Designing a minibinder against isopentenyl-diphosphate Delta-isomerase

The target is isopentenyl-diphosphate Delta-isomerase from Bacillota.

Target sequence: MEIWDILDKQGNKTHRTIVRGEELKDGEYHLVVHIWIMNSKGEFLIQRRADTLKLMPGMWAATGGSALAGEDSKTAALREVKEELGIDINSDSIHKIWRVTRKHNLADVWFVKDDVNIEDLELLEEEVSHAKWVTKEELKSMVTKGEFHNYGAEYFRKLYEYALDTY

Starting binder: MSYEDASPERKKEIEELVELLAKKLKEHGIDPSRYINSLRRILASANKSYSESDKEAYAKDIMQLLNEFG

This is the structural model for those sequences.
């Protein structure tokens, strides 16, 4: 059972909580984190949903998940990377690059440069079947084909712009 | 099996479910064009048919997942 903080549109805690799976009302949000890991070649580390999952099995996405009640954004980001990929990212190297407002979530987009070795990953096998490095061009193709989650055109434009500035 | 390789009858069944999901997404203020290709791909690889109750349950579960993805 996962419990989330209910936030207002500005991201302030309302001091109420909700159980994952329960319906958020108009004007209520929970916090989501996305973590984009880029290597020194400018490639992005992406992960594949396990085939045993009921919903969207085999779809690729960035590492991410919901913040738990009481977590701040950075803590949630580091925890999701550790849980899903089994690695420890230096907390001083991860940067929040912007926040996306969706209907019932605020998504914080975190970015880190790290030459993670795929062989060092410890995937949470019930949730993540594979991880791999992809180029920007490969990522664009995967989105078009429906293989990778489409976070939206503006989202990807901002991601690629930030990645280029830090490459 | 990929969507492109599916029979015309299977493609029609997939498109009907995609249309239902797109309608639900629109009702919740979500641009369905972001998800069409992913839904086609996943539905083509799944099983061959869905009852009306299965379609509604699947739509509900997909809305939950999309809220969790951000």
């Amino acid at each position: 059972m996962e419990i989330w903080d209910i936030l207002d549109k500005q991201g302030n805690k309302t001091h109420r909580t909700i159980v994952r799976g329960e319906e958020l009302k108009d004007g209520e949000y929970h916090l989501v984190v996305h973590i984009w890991i880029m290597n020194s070649k400018g490639e992005f580390l992406i992960q594949r949903r396990a085939d045993t999952l009921k919903l969207m099995p085999g779809m690729w996405a960035a590492t991410g998940g919901s913040a738990l009640a009481g977590e701040d954004s950075k803590t949630a980001a580091l925890r999701e990377v550790k849980e899903e990929l089994g690695i420890d990212i230096n907390s001083d190297s991860i940067h929040k690059i912007w926040r996306v407002t969706r209907k019932h979530n605020l998504a914080d987009v975190w970015f880190v440069k790290d030459d993670v070795n795929i062989e060092d990953l410890e995937l949470l096998e019930e949730e993540v079947s594979h991880a791999k490095w992809v180029t920007k061009e490969e990522l664009k193709s995967m989105v078009t084909k429906g293989e990778f989650h489409n976070y939206g055109a503006e989202y990807f434009r901002k991601l690629y712009e930030y990645a280029l500035d830090t490459y | 099996m990929s969507y492109e390789d599916a029979s015309p009858e299977r493609k029609k069944e997939i498109e009907e479910l995609v249309e239902l999901l797109a309608k639900k997404l629109k009702e919740h203020g979500i641009d369905p064009s972001r998800y069409i290709n992913s839904l086609r791909r996943i539905l083509a690889s799944a099983n061959k048919s869905y009852s009306e109750s299965d379609k509604e349950a699947y739509a509900k579960d997909i809305m939950q997942l999309l809220n969790e993805f951000g």

Every structure and effect on binding here is a computed prediction, plausible perhaps, but unmeasured.

1. What happens if the binder takes N to D at position 37 and R to E at position 41? Both sit in helix 2, where N37 hydrogen-bonds to the backbone of target T144 and R41 forms a salt bridge with target E147. Predicted binding is much weaker. Both new side chains only graze the target, and the salt bridge is gone. Two acids near E147 probably invite repulsion.

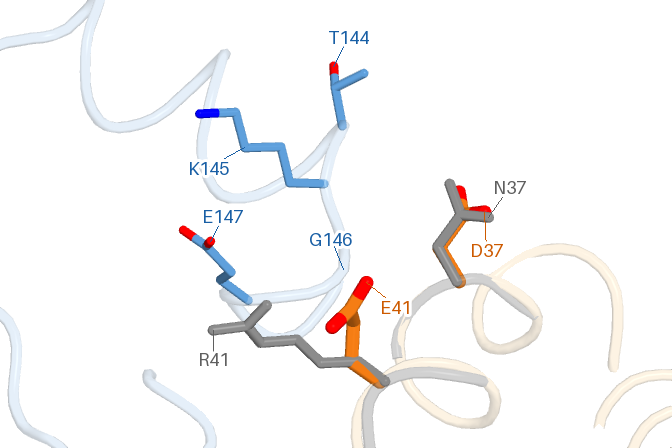
Binder R to E at position 41 and N to D at position 37, old side chains in gray and new in orange, with target T144, K145, G146 and E147 in blue. Dashes in these pictures mark polar contacts in a single prediction; the description keeps to bonds found in a majority of the models.

2. How about R to W at position 34 with R to N at position 41? In helix 2, R34 hydrogen-bonds to the backbone of target N150 and Y151, while R41 pairs with target E147. The modelled interface deteriorates sharply. This mutant cannot be placed reliably, so its contacts are unknown, though it may have lost two anchors.

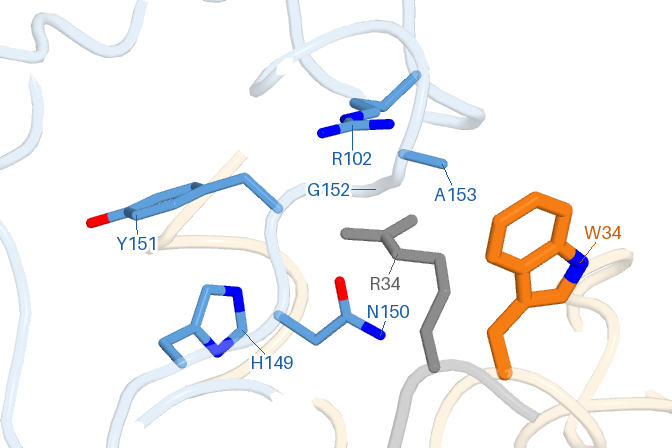
R to W at binder position 34, with target R102, N150 and Y151.

3. What follows from H to N at position 28 and I to V at position 42? The backbone of H28, in helix 1, hydrogen-bonds to target K103, and I42, in helix 2, rests against target M56. The modelled interface improves, and this mutant becomes the baseline. N28 bonds to K103, while V42 meets both M56 and target P57. Valine may fit that nonpolar patch more comfortably, but either substitution could be responsible.

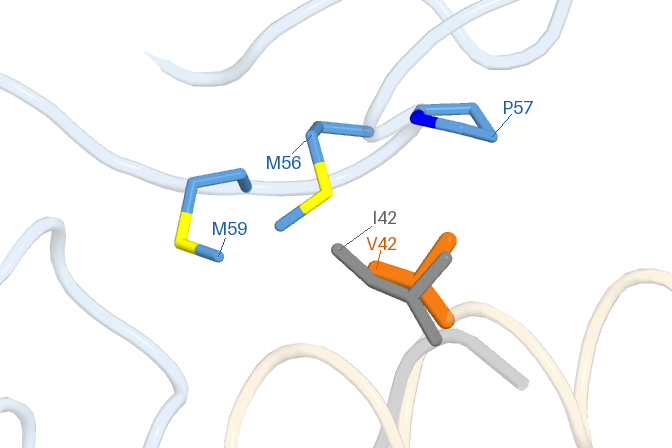
I to V at binder position 42, with target M56, P57 and M59.

4. Now take A to Q at position 46 and F to Q at position 69: which way does it go? Loop residue A46 has no lasting contact; F69, in helix 3, touches target A61 and H149 and bonds through its backbone to target H34. Predicted binding is stronger, and both substitutions carry forward. Q46 reaches target P57, V42 gains target M59, and Q69 keeps the backbone bond while adding a hydrogen bond to H149. Wider coverage, a polar partner for the histidine, or both may help.

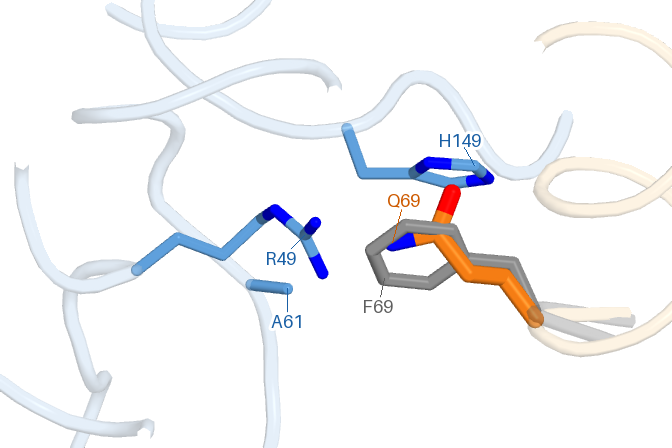
F to Q at binder position 69, with target R49, A61 and H149.

5. What if N to D at position 37 comes with R to Q at position 41? In the baseline, N37 bonds to target T144 and R41 lies against target E147. The pair is predicted to diminish binding. Both contacts disappear, as does that between V42 and target M59. Neutral glutamine presumably avoids repelling E147 but lacks arginine's reach and charge.

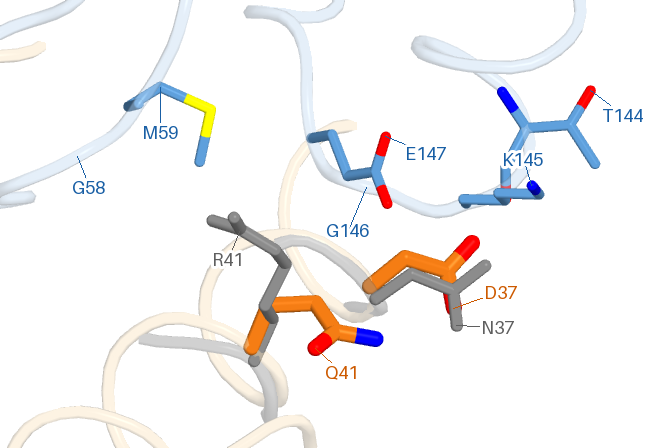
Binder R to Q at position 41 and N to D at position 37, with target T144 through E147.

6. What comes of L to V at position 20, I to Y at position 62 and M to V at position 63? Only I62, in helix 3, steadily touches the target, at L55 and M56. This mutant is a better predicted binder and becomes the baseline. Y62 sits against M56, and neither valine engages the target. The contacts do not explain the gain; packing within the binder might.

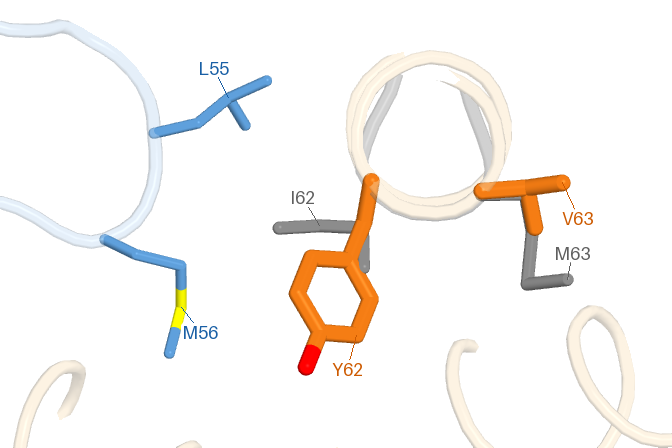
Binder I to Y at position 62 and M to V at position 63, with target L55 and M56.

7. How does the binder fare with G to Q at position 29, R to T at position 34 and E to W at position 68? Loop residue G29 brushes target K103, R34 holds target N150 through G152, and E68, in helix 3, touches target W4 and forms a salt bridge with target R20. Predicted binding is far weaker, and no dependable arrangement emerges. Trading a charge pair for a bulky ring is one possible cause.

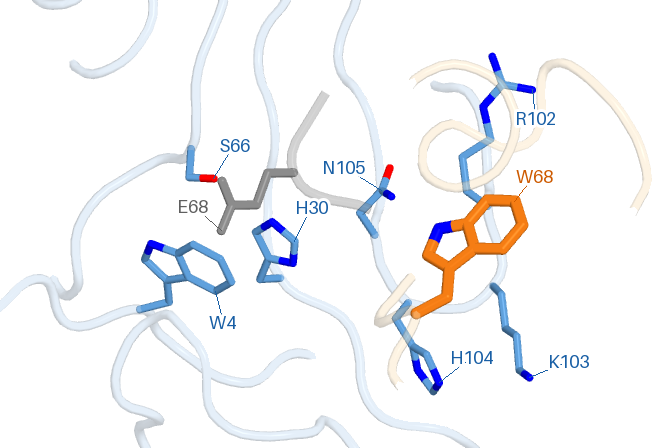
E to W at binder position 68, laid onto the earlier design's pose, with target W4, H30 and S66.

8. What would you expect from R to E at position 41 and V to I at position 42? R41 contacts target E147, and V42 covers target M56, P57 and M59. The modelled interface deteriorates badly. I42 keeps valine's partners whereas E41 loses E147, so the charge reversal is the likelier cause.

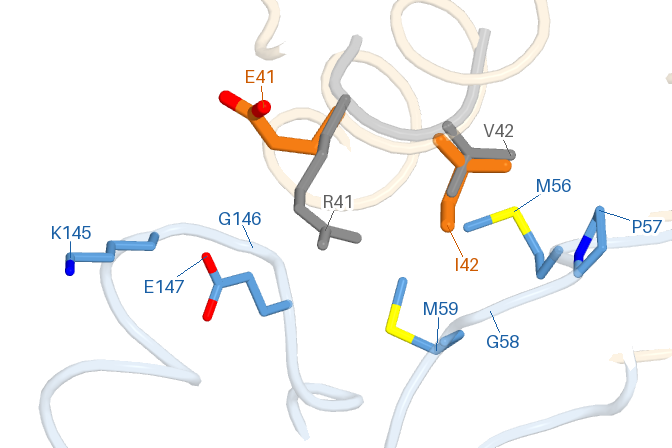
Binder V to I at position 42 and R to E at position 41, with target M56, P57, M59 and E147.

9. And Q to M at position 46, N to T at position 67 and G to L at position 70? Q46 touches target P57, while the backbones of N67 and G70 bond to target N105 and R102, respectively. Predicted binding is about the same, so the baseline stands. Those contacts survive and others appear, including L70 against target H149, but binder S38 and V42 lose target M59. Gains and losses may cancel.

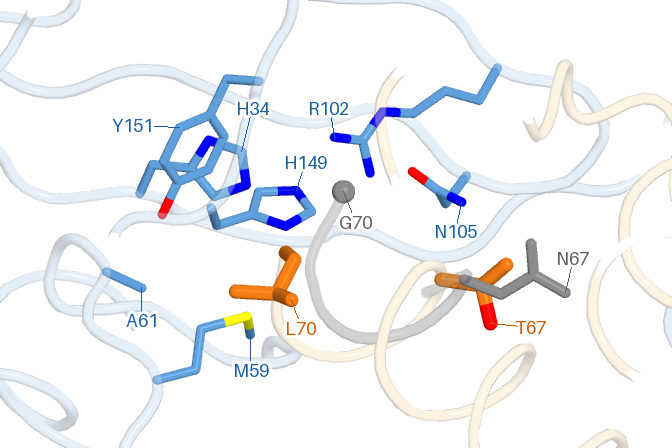
Binder G to L at position 70 and N to T at position 67, with target H34, R102, N105 and H149.

10. What do E to D at position 15 and E to D at position 52 do? These residues, in helices 1 and 3, have no regular target partner. The modelled interface is essentially unchanged, and neither substitution is kept. The aspartates preserve the charge and also stay off the target, which probably explains the tolerance, although V42 loses target M59.

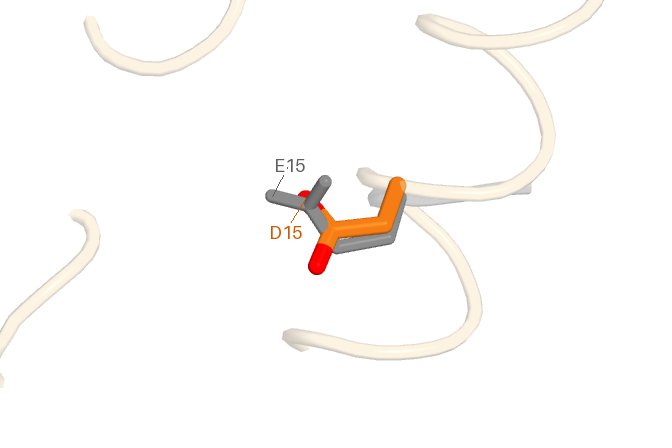
E to D at binder position 15, with no target residue near enough to draw.

11. Where do R to S at position 41 and L to G at position 65 lead? R41 meets target E147, and L65, in helix 3, nestles against target R49, L55 and M56. The mutant is a much poorer predicted binder. S41 bonds to the backbone of target G146 instead, G65 only skims L55 and M56, and contacts elsewhere fall away. Besides any cost of losing arginine, glycine likely leaves a gap and loosens the helix.

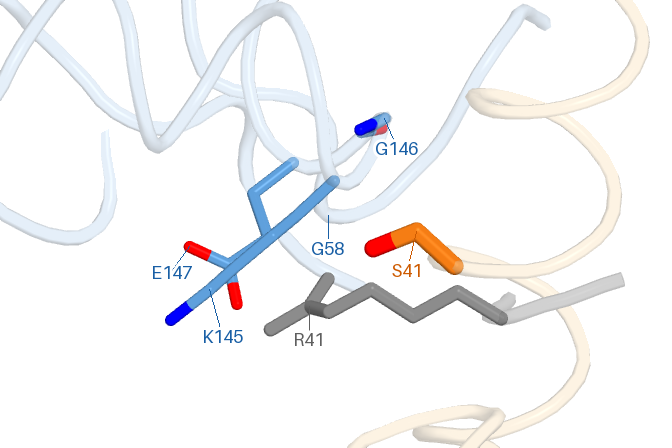
R to S at binder position 41, with target K145, G146 and E147.

12. What about S to D at position 38, R to M at position 41 and E to D at position 68? On the target, S38 touches M59 and G146, R41 touches E147, and E68 meets W4 and R20. The combination is predicted to diminish binding greatly. Yet D68 retains the salt bridge, M41 still reaches E147, and D38 bonds to the backbone of target N150. Removing a positive charge and adding an acid near E147 may outweigh these contacts.

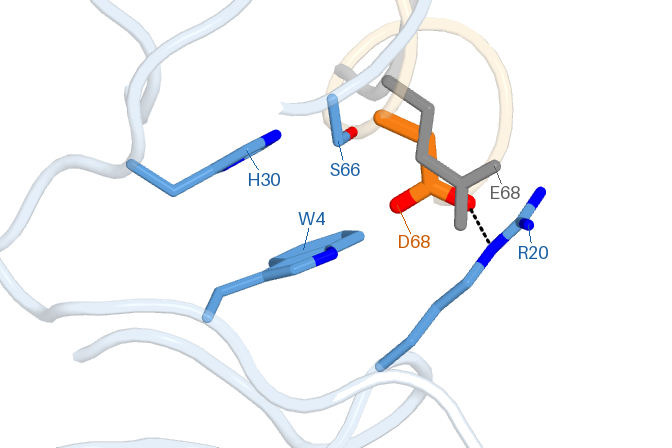
E to D at binder position 68, with target W4, R20, H30 and S66.

13. How do N to H at position 37, R to H at position 41 and G to N at position 70 play out? The old residues contact target T144, E147 and R102, respectively. Predicted binding is weaker by a wide margin. H37 loses the bond to T144, although H41 still touches E147 and N70 adds a bond to target H149. Histidine, shorter and mostly uncharged, is probably a poor substitute for arginine.

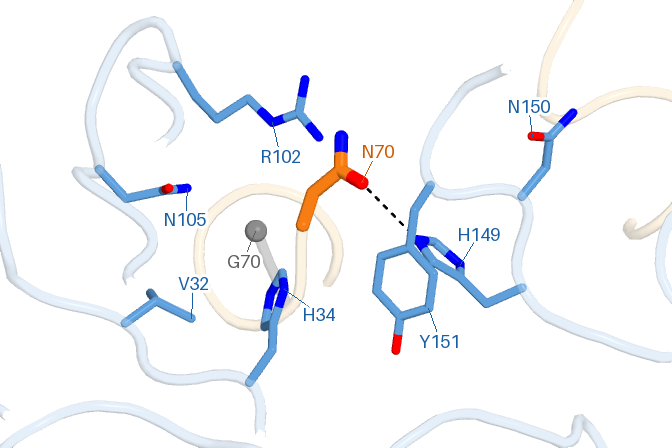
G to N at binder position 70, with target H34, R102 and H149.

14. What results from P to E at position 8, N to A at position 37 and Y to I at position 62? P8, in helix 1, has no stable contact, N37 bonds to target T144, and Y62 leans on target M56. The mutant is a comparable predicted binder, and the baseline stays. A37 gives up the hydrogen bond, I62 touches target L55 and M56, and binder Y35 gains a bond to target H149. Neither N37 nor Y62 looks essential, though compensation is possible.

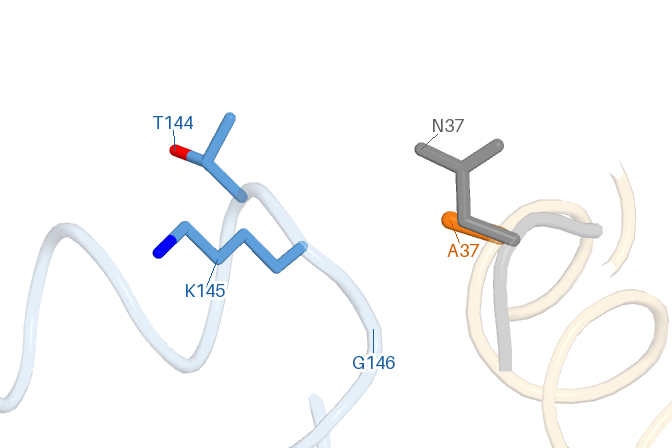
N to A at binder position 37, with target T144, K145 and G146.

15. Suppose R to E at position 41 accompanies Q to E at position 64: what then? R41 lies against target E147, while Q64, in helix 3, grazes target W4 and G21. The modelled interface deteriorates. E41 merely brushes target K145, E64 remains marginal, and V42 loses target M59. An acid near E147 is again the likely problem.

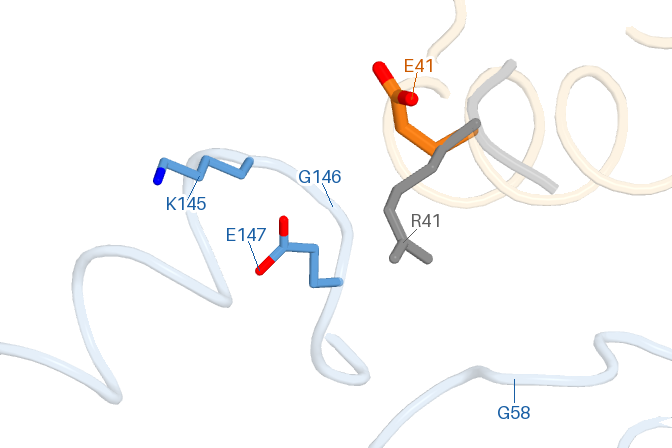
R to E at binder position 41, with target K145, G146 and E147.

16. What is the effect of N to H at position 28 and R to L at position 34? N28 lightly touches target K103; R34 holds target N150 through G152 but sits near the like charge of target R102. Predicted binding holds roughly level, leaving the baseline in place. H28 stays peripheral, and L34 keeps only its packing and backbone bond with N150. Relief from repulsion may offset the lost contacts.

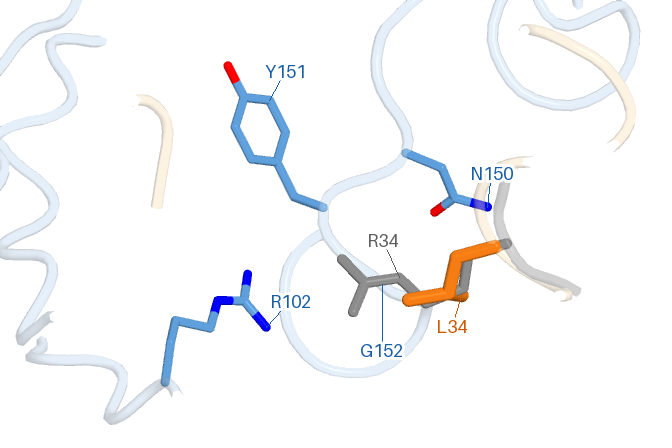
R to L at binder position 34, with target R102, N150, Y151 and G152.

The best design is mutant 6, a far better predicted binder than the start, carrying V20, N28, V42, Q46, Y62, V63 and Q69.

Final sequence: MSYEDASPERKKEIEELVEVLAKKLKENGIDPSRYINSLRRVLASQNKSYSESDKEAYAKDYVQLLNEQG

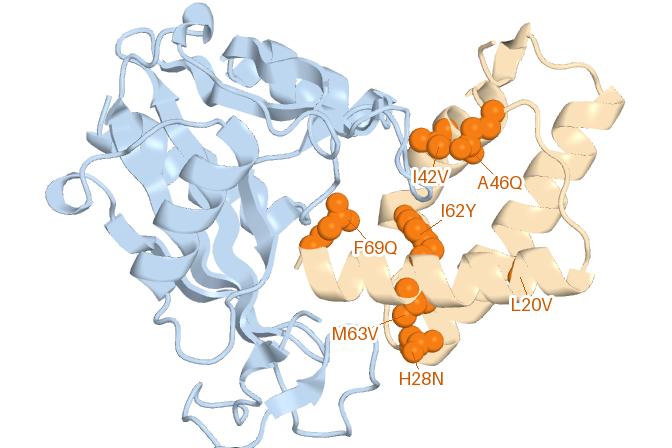
The final complex, with the target pale blue, the binder pale orange and side chains that differ from the start as orange spheres.

What does this target want? The predictions favor arginine at binder position 41, long and positive beside target E147. Every mutant replacing it fares worse, although none changes it alone. They also favor nonpolar packing against target L55, M56, P57 and M59, supplied by valine at binder position 42, tyrosine or isoleucine at 62, and leucine at 65.

Around that patch, the favored design places an acid at 68 against target R20, glutamine at 69 beside target H149, and glutamine at 46 against target P57. Position 34 meets target N150 with either arginine or leucine, and position 37 appears to tolerate alanine. The predictions argue against acids at binder positions 37, 38 and especially 41 and, more tentatively, against glycine at 65, tryptophan at 68, and tryptophan or threonine at 34.